Fitting a nanobody to a DUF3775 domain

The surface this nanobody covers is a patchwork of short stretches of helix and the loops between them, where aromatic and aliphatic side chains lie among acidic and basic ones. It belongs to a DUF3775 domain-containing protein from Hyphomicrobiales. Every structure and every effect on binding described here comes from computation, and none from a laboratory measurement.

The target's sequence is: MTIRDESPVELNISVSTVHEIILHARAYDVKVAPGVGAEGSNPIDDDEMRILESRRDDYTGPELRAVINGLNDSEAVDLIALAWIGRGDFDRASFEEARALAVDRHGDKNADYLMGMPLLGDYLEEGLAELGHPVSEEGE

The nanobody, a single antibody domain, starts as: QVQLVESGGGLVQPRGSLRLSCAASGFTDDIIFMSWYRQAPGKEREMVSTIVVELGITNYSDSVKGRFTISRDNAKNTVYLHMNSLKPEDTAVYYCNAETGYGNPWGQGTQVTVSS

The two are predicted to dock like this:
Amino acid sequence: MTIRDESPVELNISVSTVHEIILHARAYDVKVAPGVGAEGSNPIDDDEMRILESRRDDYTGPELRAVINGLNDSEAVDLIALAWIGRGDFDRASFEEARALAVDRHGDKNADYLMGMPLLGDYLEEGLAELGHPVSEEGE
Amino acid sequence: QVQLVESGGGLVQPRGSLRLSCAASGFTDDIIFMSWYRQAPGKEREMVSTIVVELGITNYSDSVKGRFTISRDNAKNTVYLHMNSLKPEDTAVYYCNAETGYGNPWGQGTQVTVSS
Repeated sequence: MTIRDESPVELNISVSTVHEIILHARAYDVKVAPGVGAEGSNPIDDDEMRILESRRDDYTGPELRAVINGLNDSEAVDLIALAWIGRGDFDRASFEEARALAVDRHGDKNADYLMGMPLLGDYLEEGLAELGHPVSEEGE
Repeated sequence: QVQLVESGGGLVQPRGSLRLSCAASGFTDDIIFMSWYRQAPGKEREMVSTIVVELGITNYSDSVKGRFTISRDNAKNTVYLHMNSLKPEDTAVYYCNAETGYGNPWGQGTQVTVSS
């Protein structure tokens, strides 16, 4: 009857690889922040939007895409399932069902799919934590 | 491209029931999830229920578990939300949402009002 003594769930993708993807995803999210071109900045200033898109095209977007596209099938499946758990579509108890759906639904467009998720990095972090792989910032 | 049309909202007494419908049209084979969200005045939109279209797996927020049931009619590309034991705090605009991997269209919303 342990409070939090659930063993970390074994993943086919290394936690360090997921953390790398989280960092790239958060950098990418900042460049294309929710409400792109409408929120908090001058909406008339197309030059600012072009600059943001240019920086995204220059390295954050291509880097994120390259890391995702470099994953093998089992790694991509688990990355997708992690994002779904962090978003709340599945939880720890249904992880194997998420994995099975990701097997059926993953394909040539994994990067497009994942890069289209606002807050992908936050979802991945929460998914890792749900499965017993929290960020180590707490020094444990 | 997928279009969603909700229906079935209305005014209902406490402990009453309603059935909401969300009809999907367009490229419906691409739909991965269909969900109901709701937004009460002055609050953020919150998930109510979701269904994994291909697998039939359902999830519910804690506030509606045991009272609401999501179901899908594959032949009509329609998702239903059966709402039972309705409470004043269920008053909100209910939105249907679909996730297709390419876009996440929303319906226009249907108002549910639970009067005292």

Residues are numbered sequentially along each chain, without an antibody numbering scheme. Each variant is built on the best design so far and compared with it. The starting design has no reliably predicted position on the target.

What does I32N do in CDR1, the nanobody's first binding loop? The isoleucine has no contacts that can be trusted yet. Computed binding goes down. The variant has no reliable position either, so no contact explains the loss.

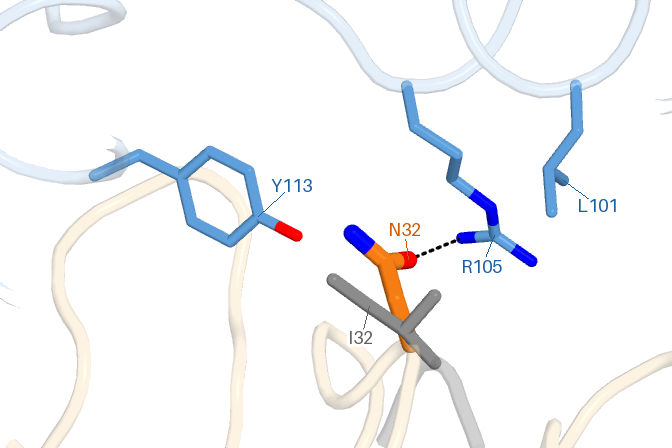
The I32N mutation near target L101, R105 and Y113, with the old side chain gray, the new one orange and target residues blue. The close-ups each come from a single predicted structure, whose polar contacts are dashed; the text counts only contacts that most of the models share.

What about F33Y, next door? The phenylalanine's partners are equally uncertain. Adding the hydroxyl is expected to reduce affinity, and with the placement still unresolved, the cause is unclear.

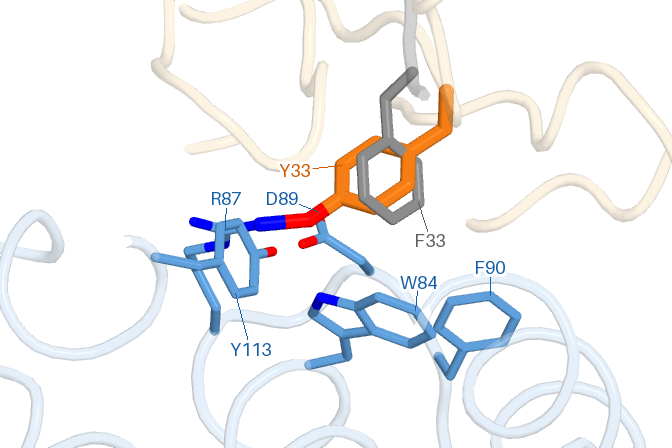
F33Y with target W84, R87, D89, F90 and Y113.

How does I57R fare in CDR2? This isoleucine also has no dependable contacts. Computed binding goes up, and the nanobody now takes a defined position. The arginine forms a salt bridge with target E97, hydrogen bonds to the backbone of D89 and lies against F90. A long side chain with a positive tip probably suits this aromatic ring flanked by acids. I57R is carried forward.

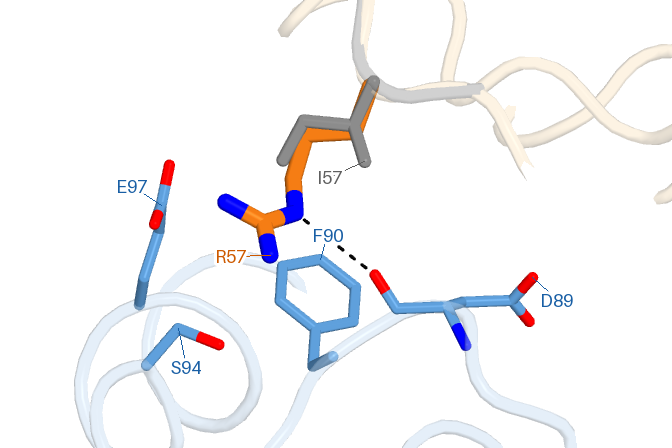
I57R with target D89, F90, S94 and E97, the old binder laid onto the new pose.

Does T50P matter? The CDR2 threonine only grazes target D89. Computed binding stays about level. The proline rests on D89 and the nanobody shifts, gaining contacts with target F90, R87 and G88 while losing others with R105, W84 and the R87 backbone. The trades seem to cancel, and T50 stays.

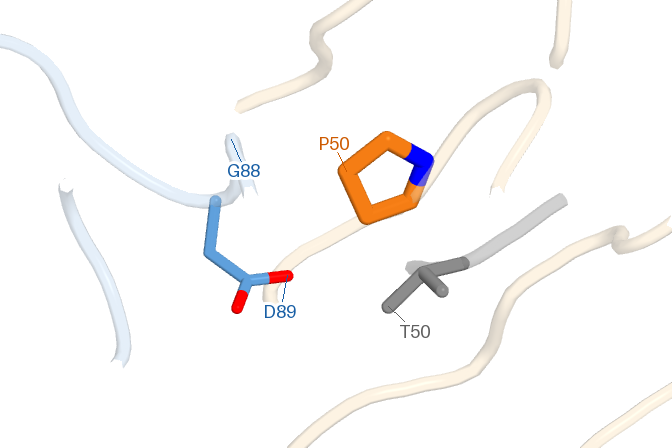
T50P beside target G88 and D89.

What does F33Y do with R57 in place? The phenylalanine now sits against target W84 and D89. Computed binding drops. The tyrosine keeps those partners and hydrogen bonds to D89, but nanobody N59 loses its bond to the backbone of target R87. The new bond may not repay the cost of fitting a hydroxyl here.

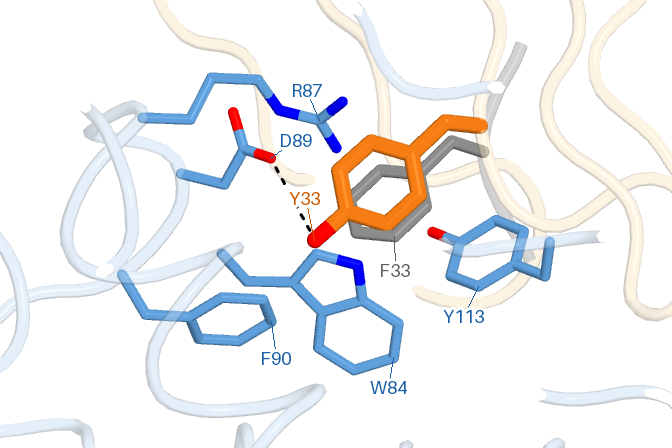
F33Y among target W84, R87, D89, F90 and Y113.

What happens with Y102L/N104Q in CDR3? The tyrosine brushes target K109, while the asparagine leans on Y113 and hydrogen bonds to its backbone. Predicted affinity is essentially unchanged. The leucine still brushes K109, and the glutamine trades Y113 for faint contact with target G116 and M117. Neither original side chain looks essential at this stage, and the pair is not kept.

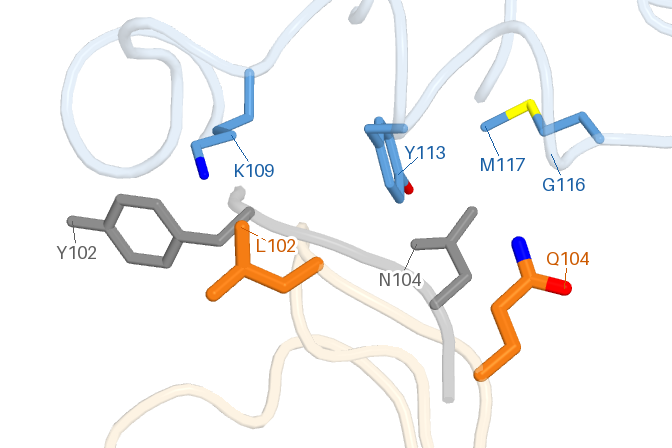
Y102L/N104Q with target K109, Y113, G116 and M117.

And E54Q/N104D? Nanobody E54, in CDR2, has a salt bridge with target R105 but lies close to the like charge of target D104. Nanobody N104 still touches Y113. This pair is expected to enhance affinity. The glutamine settles on target L101 and the new aspartate has no steady partner. Elsewhere, nanobody F33 reaches target F90, R57 adds a salt bridge to D91, and N59 moves its backbone partner from R87 to D89. Relief of charge repulsion is a plausible cause, though neither mutation is tested alone. Both are carried forward.

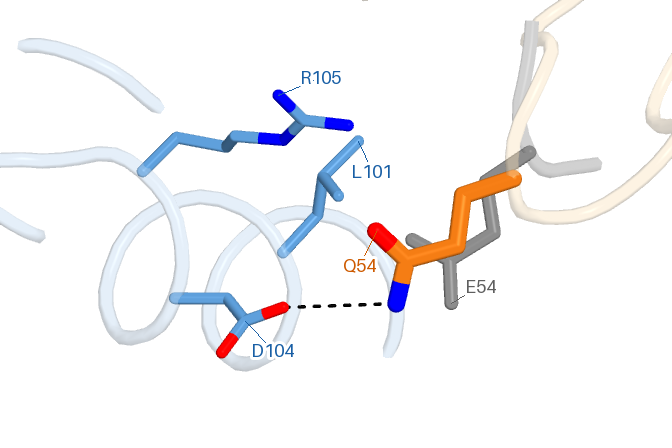
E54Q with target L101, D104 and R105.

Where does I32M/Y102F lead? The isoleucine rests on target R105, and the tyrosine has no lasting contact. Computed binding goes down. The methionine touches W84 as well as R105, and the phenylalanine skims K109. The nanobody shifts, however, losing the bond from its I31 backbone to target R105 and the contact of its Q54 with target L101. Those losses may be the cost, but they cannot be assigned to one mutation.

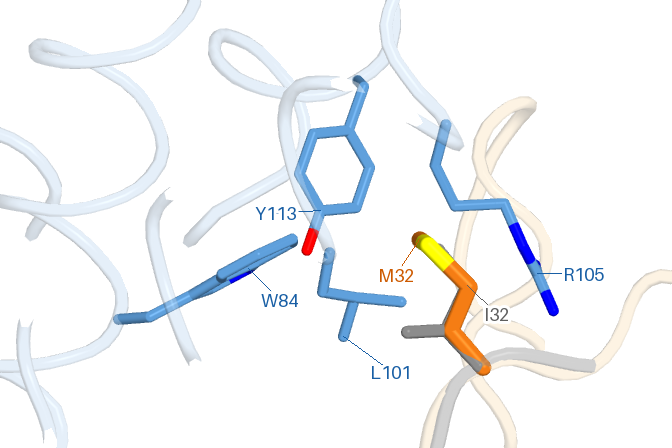
I32M with target W84, L101, R105 and Y113.

How does F33Y behave in the present background? The phenylalanine now lies against target W84, D89 and F90. Computed binding falls steeply. The nanobody adopts a different pose, with the tyrosine only just reaching R87 and D89. This suggests that the site has trouble accommodating a hydroxyl on the ring.

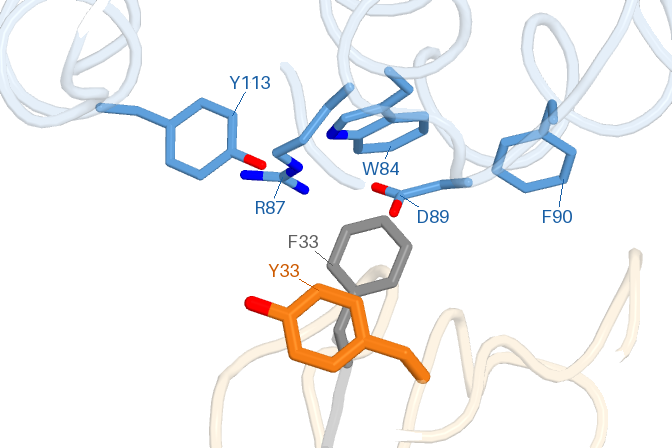
F33Y shown with target W84, R87, D89, F90 and Y113.

What comes of V52D/N59H in CDR2? The valine sits on target F90, and the asparagine hydrogen bonds to the backbone of D89. The pair is expected to reduce affinity sharply, and no reliable position remains. An aspartate is probably a poor partner for an aromatic ring in an acidic neighborhood, though replacing the asparagine could matter too.

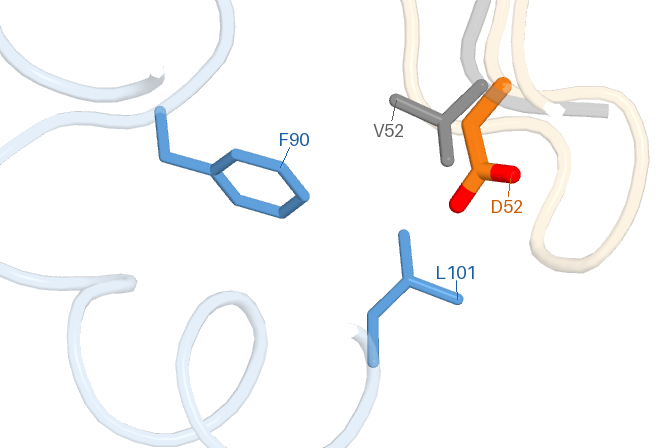
V52D with target F90 and L101, the variant laid onto the earlier design's pose.

What is the effect of D30A/I32V in CDR1? The aspartate makes only glancing contact with target R105, and the isoleucine presses against it. Computed binding declines. The alanine's backbone hydrogen bonds to R105, and the valine touches target W84, L101 and R105. Across the interface, nanobody R57 and N59 lose hydrogen bonds to target S94 and D89. The local gains may come at the expense of CDR2, with either mutation possibly responsible.

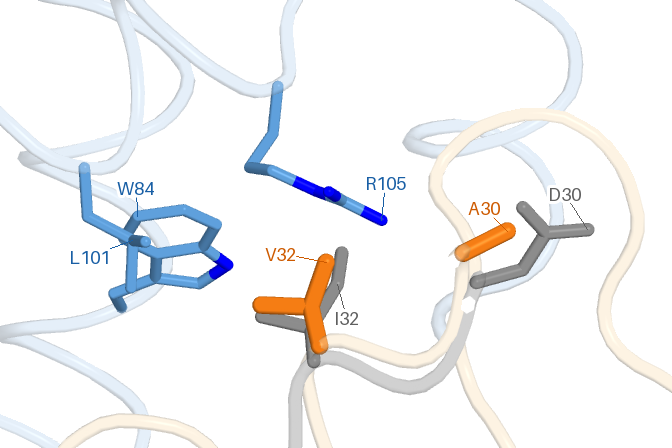
D30A/I32V with target W84, L101 and R105.

How does L55F compare? The CDR2 leucine rests on target F90. The swap is expected to reduce affinity. The phenylalanine lies against target E97 and L101 instead, perhaps because the larger ring cannot take the leucine's place on F90.

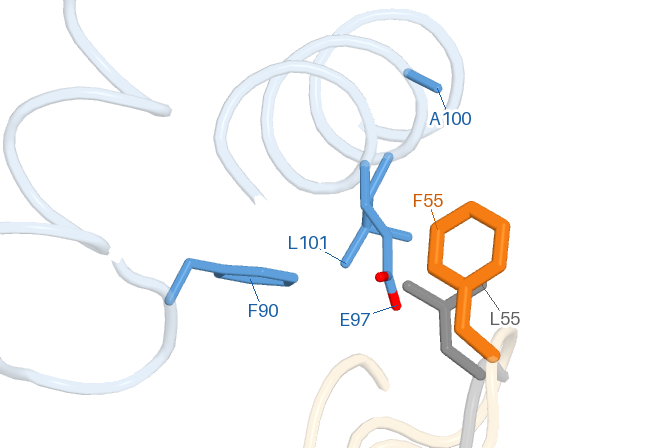
L55F with target F90, E97, A100 and L101.

What does R57S/E99L bring? The arginine has salt bridges with target D91 and E97, hydrogen bonds to S94 and the D89 backbone, and contact with F90. The CDR3 glutamate pairs with target R87 and both leans on and hydrogen bonds to Y113. Computed binding goes down. The serine retains only a hydrogen bond to E97, and the leucine touches W84 and Y113. The nanobody shifts, bringing its framework against target G88 and D89 while loop contacts with F90, L101 and R105 are lost. The missing salt bridges probably contribute, though the two mutations cannot be separated.

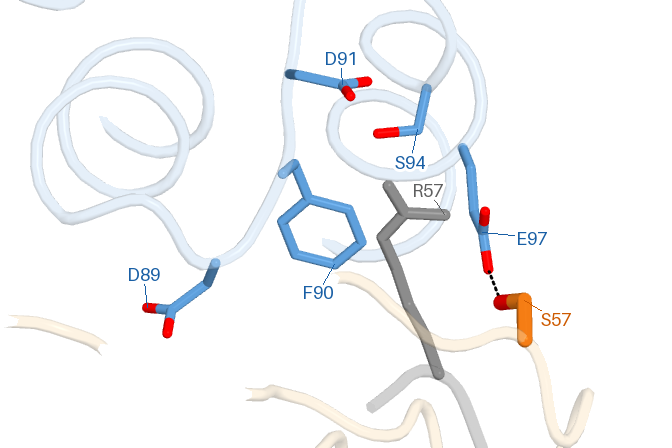
R57S with target D89, F90, D91, S94 and E97.

What about G101F in CDR3? The glycine, having no side chain, scarcely meets target K109 and Y113. Computed binding goes up by a wide margin. The new ring nestles among target I80, R105, H106, K109, N110 and Y113. Nanobody I32 also reaches target L101, Q54 hydrogen bonds to R105, and Y102 settles on K109. The ring likely fills a hollow lined by aromatic groups and the hydrocarbon stems of long side chains. G101F is carried forward.

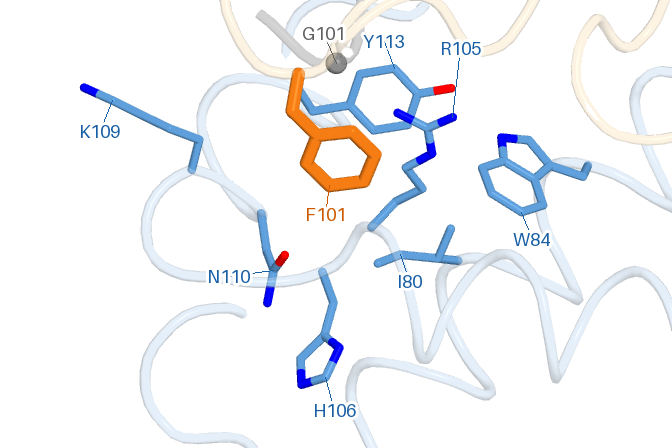
G101F with target I80, W84, R105, H106, K109, N110 and Y113.

What does F33G do to this design? The phenylalanine still touches target W84, D89 and F90. Removing it is expected to reduce affinity greatly. The glycine holds no steady contact, and although nearby residues find new partners, nanobody Q54 and R57 lose hydrogen bonds to target R105 and S94. The ring apparently supplies packing that its neighbors cannot replace.

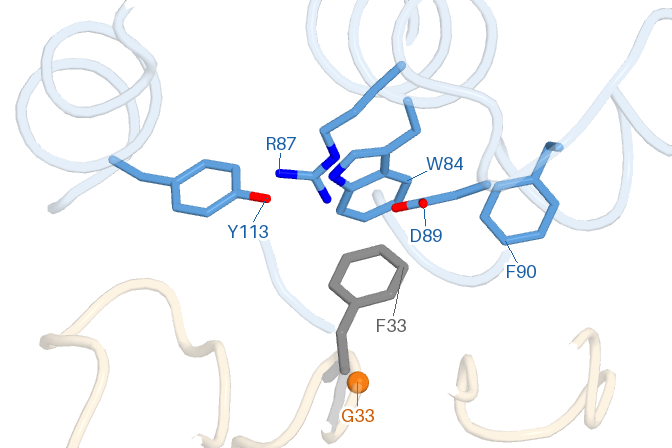
F33G with target W84, R87, D89, F90 and Y113.

How does F33Y/F101L turn out? One ring lies on target W84, D89 and F90, and the other occupies the hollow between I80 and Y113. Computed binding drops a long way. The tyrosine hydrogen bonds to D89 but leaves F90. The leucine touches target H106, G107, K109 and Y113, giving up I80, R105 and N110. Both sites seem less well filled, but F33Y already lowers computed binding alone, so the leucine's share is unknown.

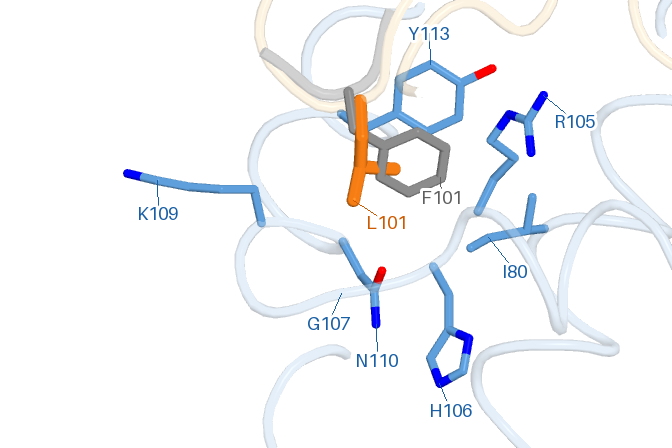
F101L with target I80, R105, H106, G107, K109, N110 and Y113.

And F101N by itself? The phenylalanine spans target I80, R105, H106, K109, N110 and Y113. Computed binding goes down heavily. The asparagine contacts only R105, hydrogen bonding to its backbone. A small polar group evidently does not substitute for a broad nonpolar face here.

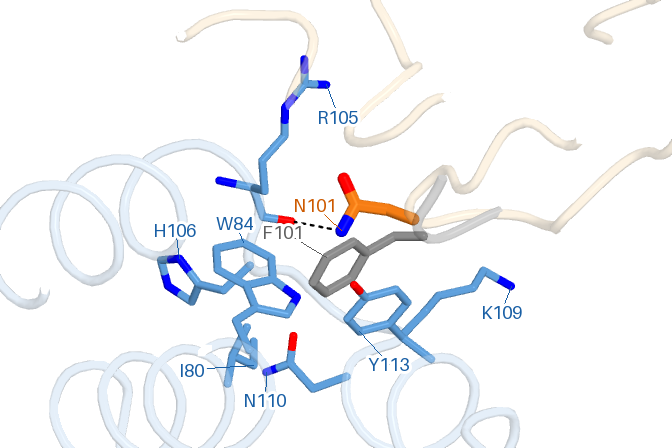
F101N with target I80, W84, R105, H106, K109, N110 and Y113.

What follows from T50Y/L55N in CDR2? The threonine is in slight contact with target D89, and the leucine sits on F90. Together the mutations are expected to reduce affinity substantially. The tyrosine lies on D89 and hydrogen bonds to it and to the G88 backbone, while the asparagine bonds to E97. Nanobody Q54 and N59 lose their bonds to target R105 and D89. As with L55F, position 55 leaves F90, which may be part of the cost, although the bulky tyrosine could also be responsible.

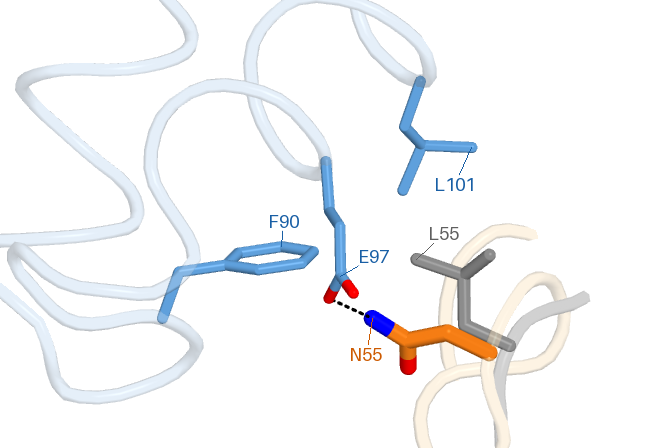
L55N with target F90, E97 and L101.

The best design overall carries E54Q/I57R/G101F/N104D. Its computed binding is far above that of the start, and its interface is predicted with confidence.

Its sequence is: QVQLVESGGGLVQPRGSLRLSCAASGFTDDIIFMSWYRQAPGKEREMVSTIVVQLGRTNYSDSVKGRFTISRDNAKNTVYLHMNSLKPEDTAVYYCNAETFYGDPWGQGTQVTVSS

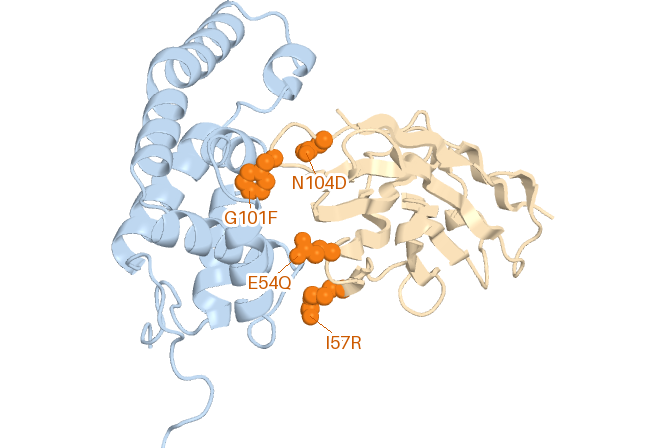
The final complex, with the target pale blue, the nanobody pale orange and the side chains that differ from the start as orange spheres.

The predictions favor a nanobody with phenylalanines at 101, in the hollow bounded by target I80, H106, K109 and Y113, and at 33, against target W84, D89 and F90. They also favor arginine at 57, lying across target F90 to reach S94 and E97. Nanobody V52 and L55 add aliphatic packing on F90, and I32 does the same on target W84, L101 and R105.

Polar contacts surround this core. The backbone of nanobody residues 29 to 31 hydrogen bonds to target R105, N59 bonds to the backbone of target G88 and D89, and E99 pairs with target R87 and Y113. A neutral glutamine at 54 appears to suit the spot beside target D104 and R105, although it arrives together with N104D.

The predictions argue against tyrosine or glycine at 33, a small side chain at 101 and a larger ring at 55. More tentatively, they disfavor acidic or small polar replacements for the residues covering target F90. On this surface, a new hydrogen bond often fails to raise computed binding when packing or established bonds are lost along the way.